# A helical minibinder against a 4-fold beta flower protein

The target is a 4-fold beta flower domain-containing protein from Bacteroidota: MNALLDKSAKAIAYLNNNIITLPEGYVAGVILGHCVFGRSGSVVGKLFDQTLYATNGEIIARLQIQTTKETGNTDLMRRQAWELIQIIKDHQCPWIIPQNKWSVQSITTLLN

The starting binder has 64 residues: QMSKKDQELLDKLLKKYKEMLKSGKYSLSEVKKIFGKELMDSGPDLDMAYYAKQKMKEIEKEVQ

Co-folded model of the target and the binder:
Amino acid sequence: MNALLDKSAKAIAYLNNNIITLPEGYVAGVILGHCVFGRSGSVVGKLFDQTLYATNGEIIARLQIQTTKETGNTDLMRRQAWELIQIIKDHQCPWIIPQNKWSVQSITTLLN
Amino acid sequence: QMSKKDQELLDKLLKKYKEMLKSGKYSLSEVKKIFGKELMDSGPDLDMAYYAKQKMKEIEKEVQ
């Protein structure tokens, strides 16, 4: 399971097969292409260069690729991701300019 | 990039989706749940799932 780390290198979410889960274990986001969709069904960020950016280009998290064996996404996680996909209205991925600056916004705020 | 196996599964499920909607025996919510379960149990890429959603919307408009 790949970790999304904050500025202090603390795991604040997990990413597997483009499904973002919070530490509580529920699905809070999905990635289509490079676009990150939250629970509102709107594009809230982009993931590229192992970095999760908010739409204003500020850094939300860094992706740490795990080498430990993981089973991937569960059936429950896949069903929750399907439900989130159902509410997406537009797959329009805005252009962003990376700011090389950490956001004050938490990942929970970004994905809600 | 969708494999041939995934394309065949999706075509089969979309055909079933359309048939179930046309039958009038199921609510839209019921058919969506059945479709979603069958698709997602196969473990597809999320891009395939999004594509499937778009095709379901096309079928809904065609049937409605």

The site centres on a target helix bearing D75, R78, R79, W82, I85 and Q86. Nearby lie strand residues I19, V30 and L32, and loops carrying N18, I88 and H91. The binder meets this surface with its second and third helices. All structures and effects on binding described here are computed, not measured.

## Around the target's W82

The first variant combines G36→T and A49→Y, where the binder's glycine grazes target W82 and its alanine rests against it. Predicted affinity is far lower, and no reliable pose emerges. Added bulk may crowd the tryptophan, though either mutation could be responsible.

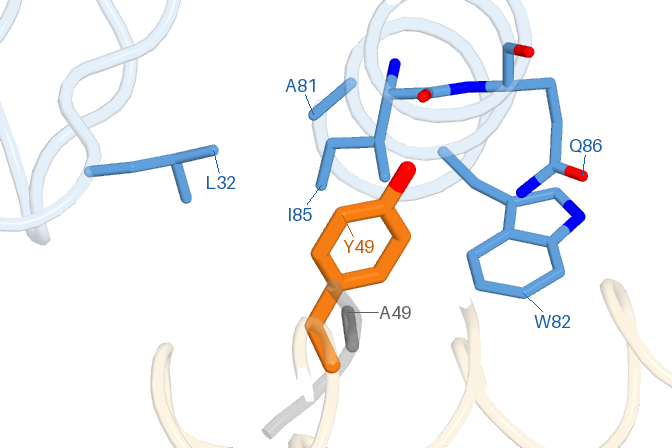
A49→Y laid onto the parent's pose near target L32, W82 and I85, with the old side chain gray, the new one orange and target residues blue. Here and below, any dashes link polar atoms that lie close in one sampled model; the text follows the consensus of the predictions, so the two can differ.

Next come F35→M and K37→F. Binder F35 lies against target W82, while K37 leans on the like-charged target R79. This variant is expected to be a much weaker binder and cannot be placed with confidence. Losing the aromatic contact may outweigh any relief of charge repulsion.

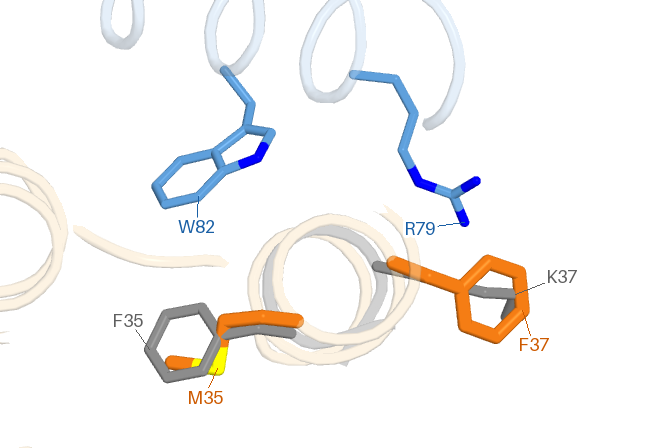
K37→F and F35→M laid onto the parent's pose beside target R79 and W82.

G36→Y enlarges the glycine by target W82, and L46→M replaces a leucine nestled among target N18, I19, V30 and I85. The modelled interface deteriorates sharply. The tyrosine reaches W82 and the methionine adds target A81, but binder F35 loses W82 and M40 loses its backbone hydrogen bond to target R78. The new bulk seems to displace existing contacts.

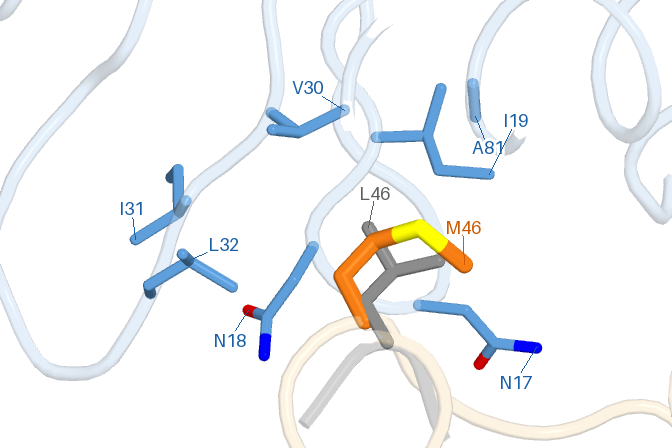
L46→M among target N18, I19, V30 and A81.

## The target's I85–H91 stretch

M40→L changes a residue touching target R78 and W82, while Y50→F removes the hydroxyl from a ring contacting target L32, I85, I88 and H91. The variant is predicted to bind much worse. The pose shifts, with L40 leaving R78 and F50 moving from L32 and I85 toward target K89. Branching at position 40 may fit poorly, but the mutations are not separated.

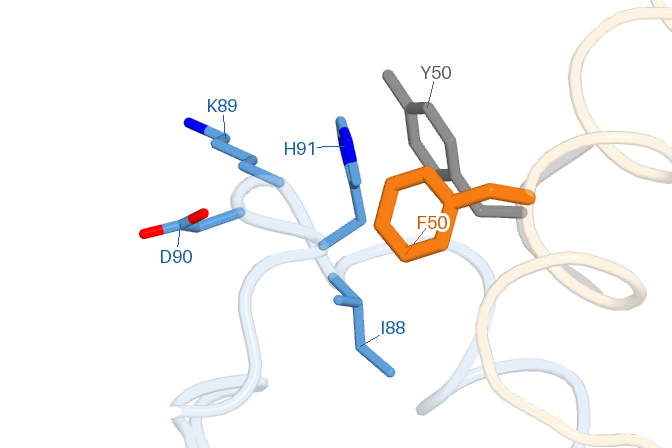
Y50→F near target I88, K89 and H91, with the old binder laid onto the new pose.

K53→R and K57→R follow. Binder K53 hydrogen-bonds to the backbone of target I85, Q86 and I88, whereas K57 has no steady partner. Predicted affinity is higher, and this variant becomes the parent. R53 keeps those bonds and R57 adds one to the Q86 backbone. Arginine's reach and multiple donors plausibly suit the carbonyls exposed where the target helix ends.

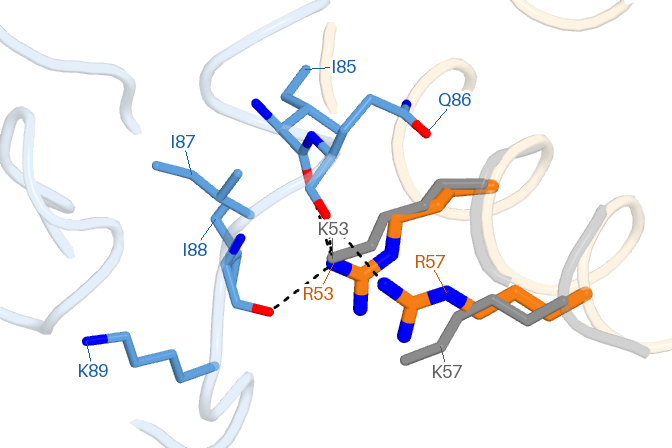
K53→R and K57→R beside target I85, Q86 and I88.

D47→L replaces an aspartate that skims target L32 and G33, and R53→F replaces the arginine bonded to the helix end. A much weaker binder is expected. L47 remains peripheral, and F53 touches target W82 and Q86 but cannot donate hydrogen bonds. Binder R57 also loses its bond, so a broken polar network is the likely cause.

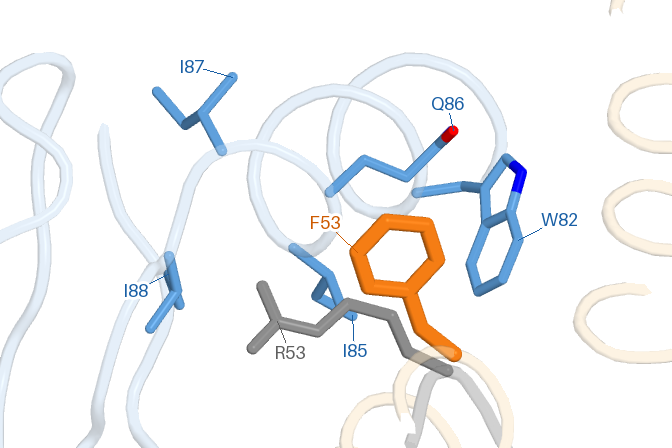
R53→F near target W82, I85, Q86 and I88.

L39→I alters a contact with target W82, and Y50→D one with target L32 and I88. Predicted affinity falls steeply, with no dependable pose. A carboxylate would be costly to bury against those hydrocarbon side chains, and isoleucine may also sit less well in the helix.

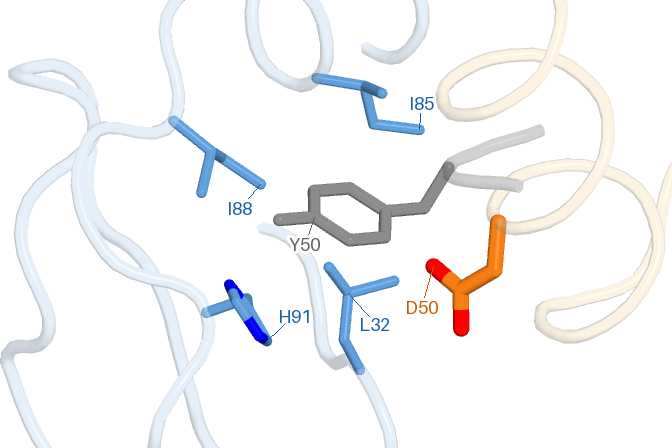
Y50→D laid onto the parent's pose among target L32, I85, I88 and H91.

Y50→F, at that same L32 and I88 contact, is now paired with D41→G, which removes an acid close to target D75. Predicted binding is essentially unchanged, and the parent stays. F50 keeps both contacts, and the G41 backbone bonds to target R78. The hydroxyl looks dispensable here, casting suspicion on M40→L earlier, although the parents differ.

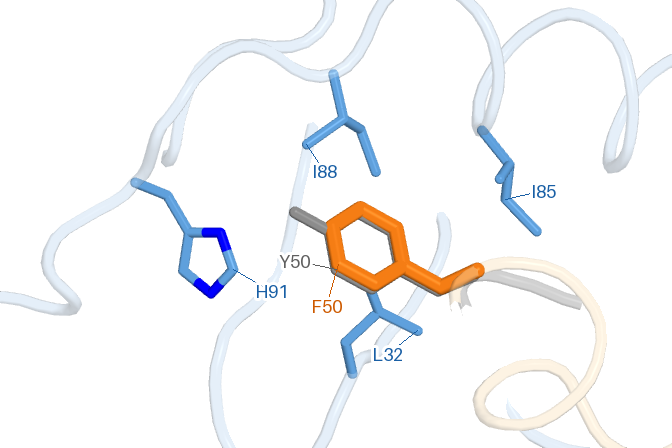
Y50→F among target L32, I85, I88 and H91.

G36→R and Y50→M revisit the glycine beside target W82 and the tyrosine against target L32 and I88. The modelled interface improves, and both mutations are carried forward. In a shifted pose, R36 lies along target R79 and W82, M50 meets target I88 and H91, and binder K33 forms a salt bridge with target D75. Flexible side chains may let the helices settle differently, though neither mutation can be credited alone.

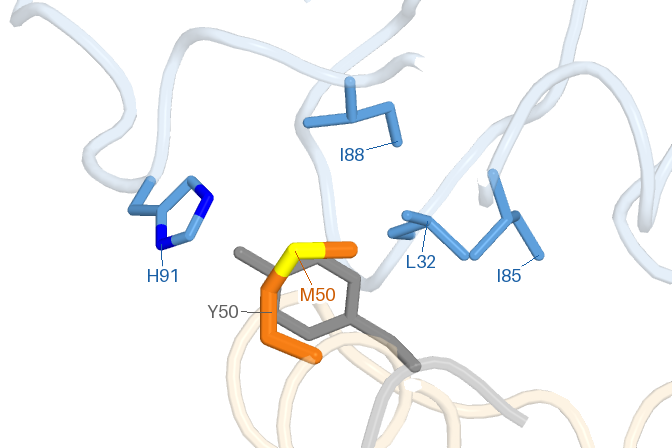
Y50→M near target L32, I85, I88 and H91.

K37→M removes a positive charge now lying against target R78, and M50→L reshapes the contact with target I88 and H91. This variant is predicted to bind worse. Both residues keep their partners, but binder R36 takes over the salt bridge to target D75 from K33. That exchange or leucine's branched shape could account for the loss.

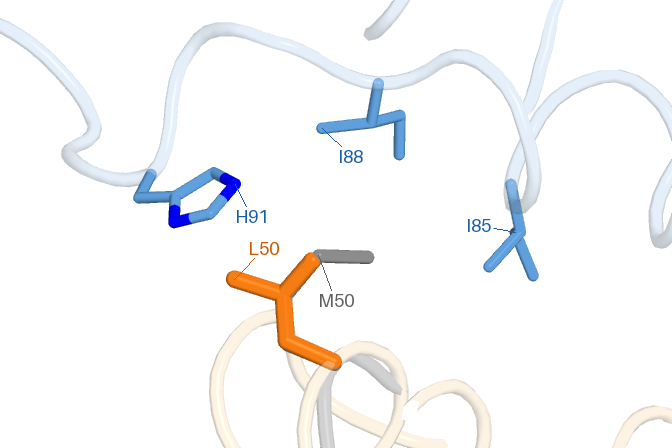
M50→L beside target I85, I88 and H91.

R36→K shortens the side chain spanning target R79 and W82, while M50→R puts a charge where methionine meets target I88 and H91. The modelled interface deteriorates greatly. K36 retains only W82. R50 hydrogen-bonds to H91 but leaves I88, and binder R53 loses its own bond to H91. The new polar contact probably compensates poorly for lost packing.

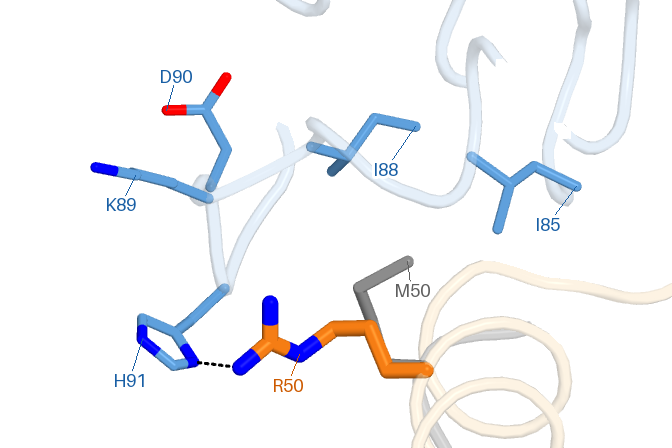
M50→R near target I85, I88 and H91.

## The charged edge and the binder's loop

K33→D reverses the charge paired with target D75, and D47→N alters a residue now without a steady contact. Predicted affinity stays about level, so neither is kept. D33 pairs with target R79 instead, while N47 only brushes target H91. One salt bridge apparently substitutes for another.

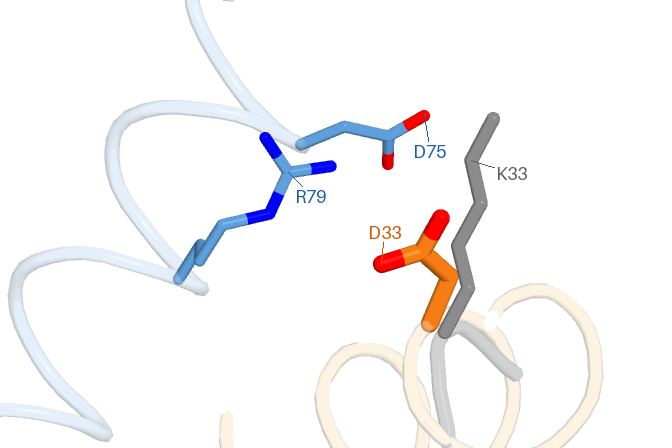
K33→D beside target D75 and R79.

In the binder's loop, G43→A and D45→T change residues that lightly touch target N18 and target L32 and G33, respectively. The variant is expected to bind about as well as the parent, which is retained. Both contacts remain glancing, although the binder's M40 backbone gains a bond to target N17. These positions seem too peripheral for small changes to matter.

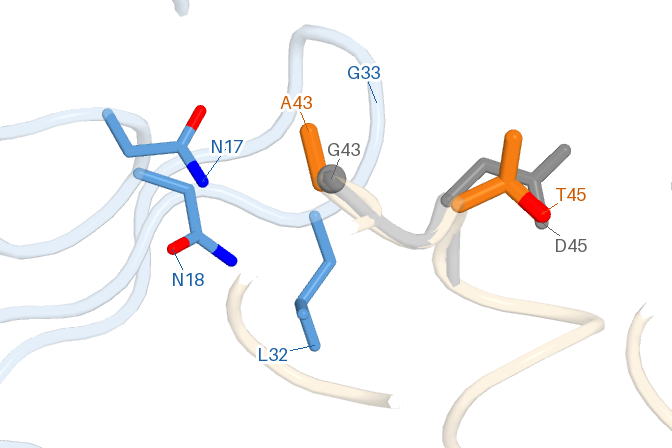
D45→T and G43→A near target N17, N18, L32 and G33.

## Both flanks of the interface

K37→M, against target R78, returns with L46→V, which shortens a leucine now contacting target L32, F37, H91 and Q92. Predicted affinity is much lower. V46 no longer reaches Q92, binder R53 loses target H91, and the salt bridge to target D75 again passes from K33 to R36. The drop exceeds that of the other K37→M variant, suggesting that valine underfills this hollow.

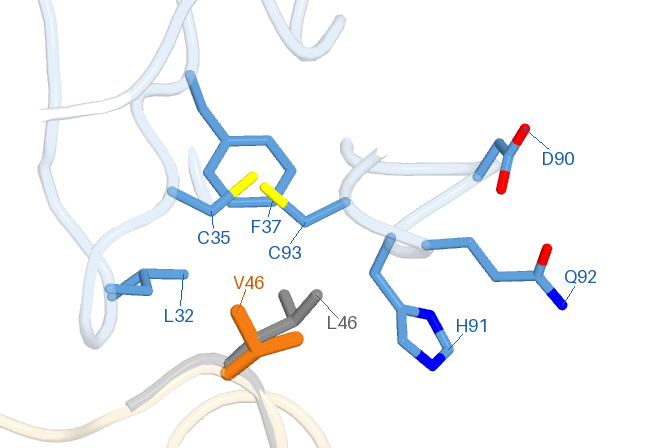
L46→V among target L32, F37, H91 and Q92.

K33→E changes the partner of target D75, and L39→F enlarges a contact with target W82. A weaker binder is expected. E33 pairs with target R79 and F39 stays on W82, but the pose shifts, breaking the backbone bond between binder P44 and target G33. Since an acid at position 33 was tolerated before, the larger ring is the likelier culprit.

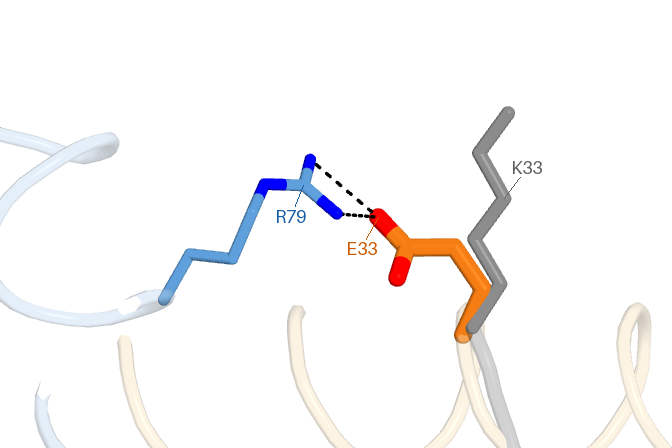
K33→E beside target R79, with the old binder laid onto the new pose.

F35→I replaces the ring against target W82, and R53→I the arginine bonded to target H91 and the backbone of I85, Q86 and I88. The variant is predicted to bind far worse. I35 loses steady contact, I53 touches the helix without hydrogen bonding, and binder R57 lets go of target Q86. As with phenylalanine at position 53, nonpolar contact seems unable to replace the donors.

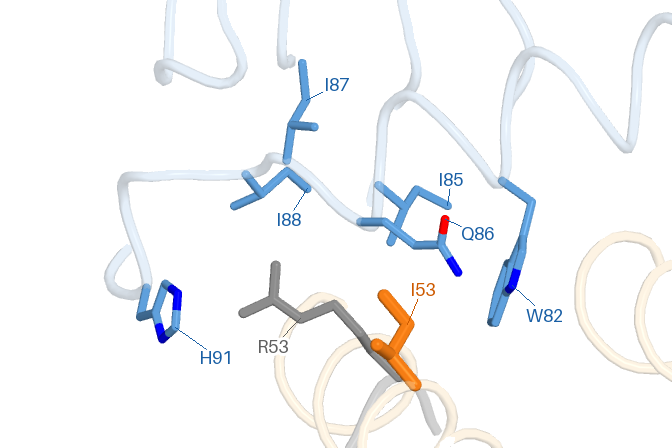
R53→I near target W82, I85, Q86, I88 and H91.

## What the target wants

The best design carries G36→R, Y50→M, K53→R and K57→R. It is predicted to bind better than the starting binder, with a confidently modelled interface.

Its sequence is: QMSKKDQELLDKLLKKYKEMLKSGKYSLSEVKKIFRKELMDSGPDLDMAMYARQKMREIEKEVQ

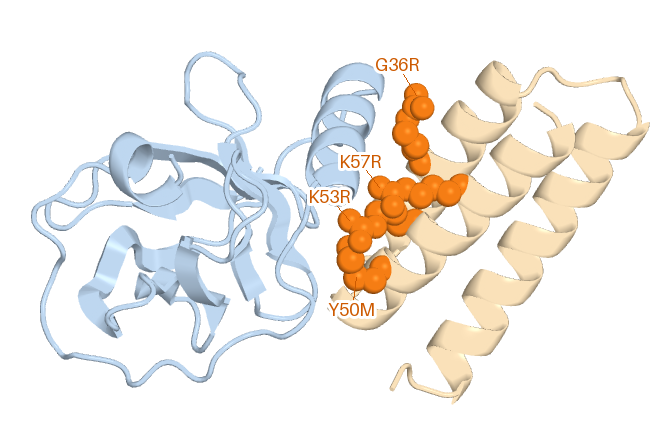
The final complex, with the target pale blue, the binder pale orange and the side chains that differ from the start as orange spheres.

The predictions favor surrounding target W82 with binder F35, R36, L39 and M56, with M40 against target I85. They favor long hydrogen-bond donors at binder positions 53 and 57, here arginines, facing the end of the target helix. Position 50 suits an uncharged, largely nonpolar side chain against target I88, and leucine is preferred at 46, beside target L32 and F37.

Binder position 33 appears able to use either charge, and positions 43, 45 and 47 tolerate modest changes. The predictions argue against charge at 50, hydrophobic replacements at 37 or 53, giving up the ring at 35, and bulky aromatics at 36, 39 or 49. Because every variant pairs two mutations, these preferences remain inferences, firmest where a pattern recurs.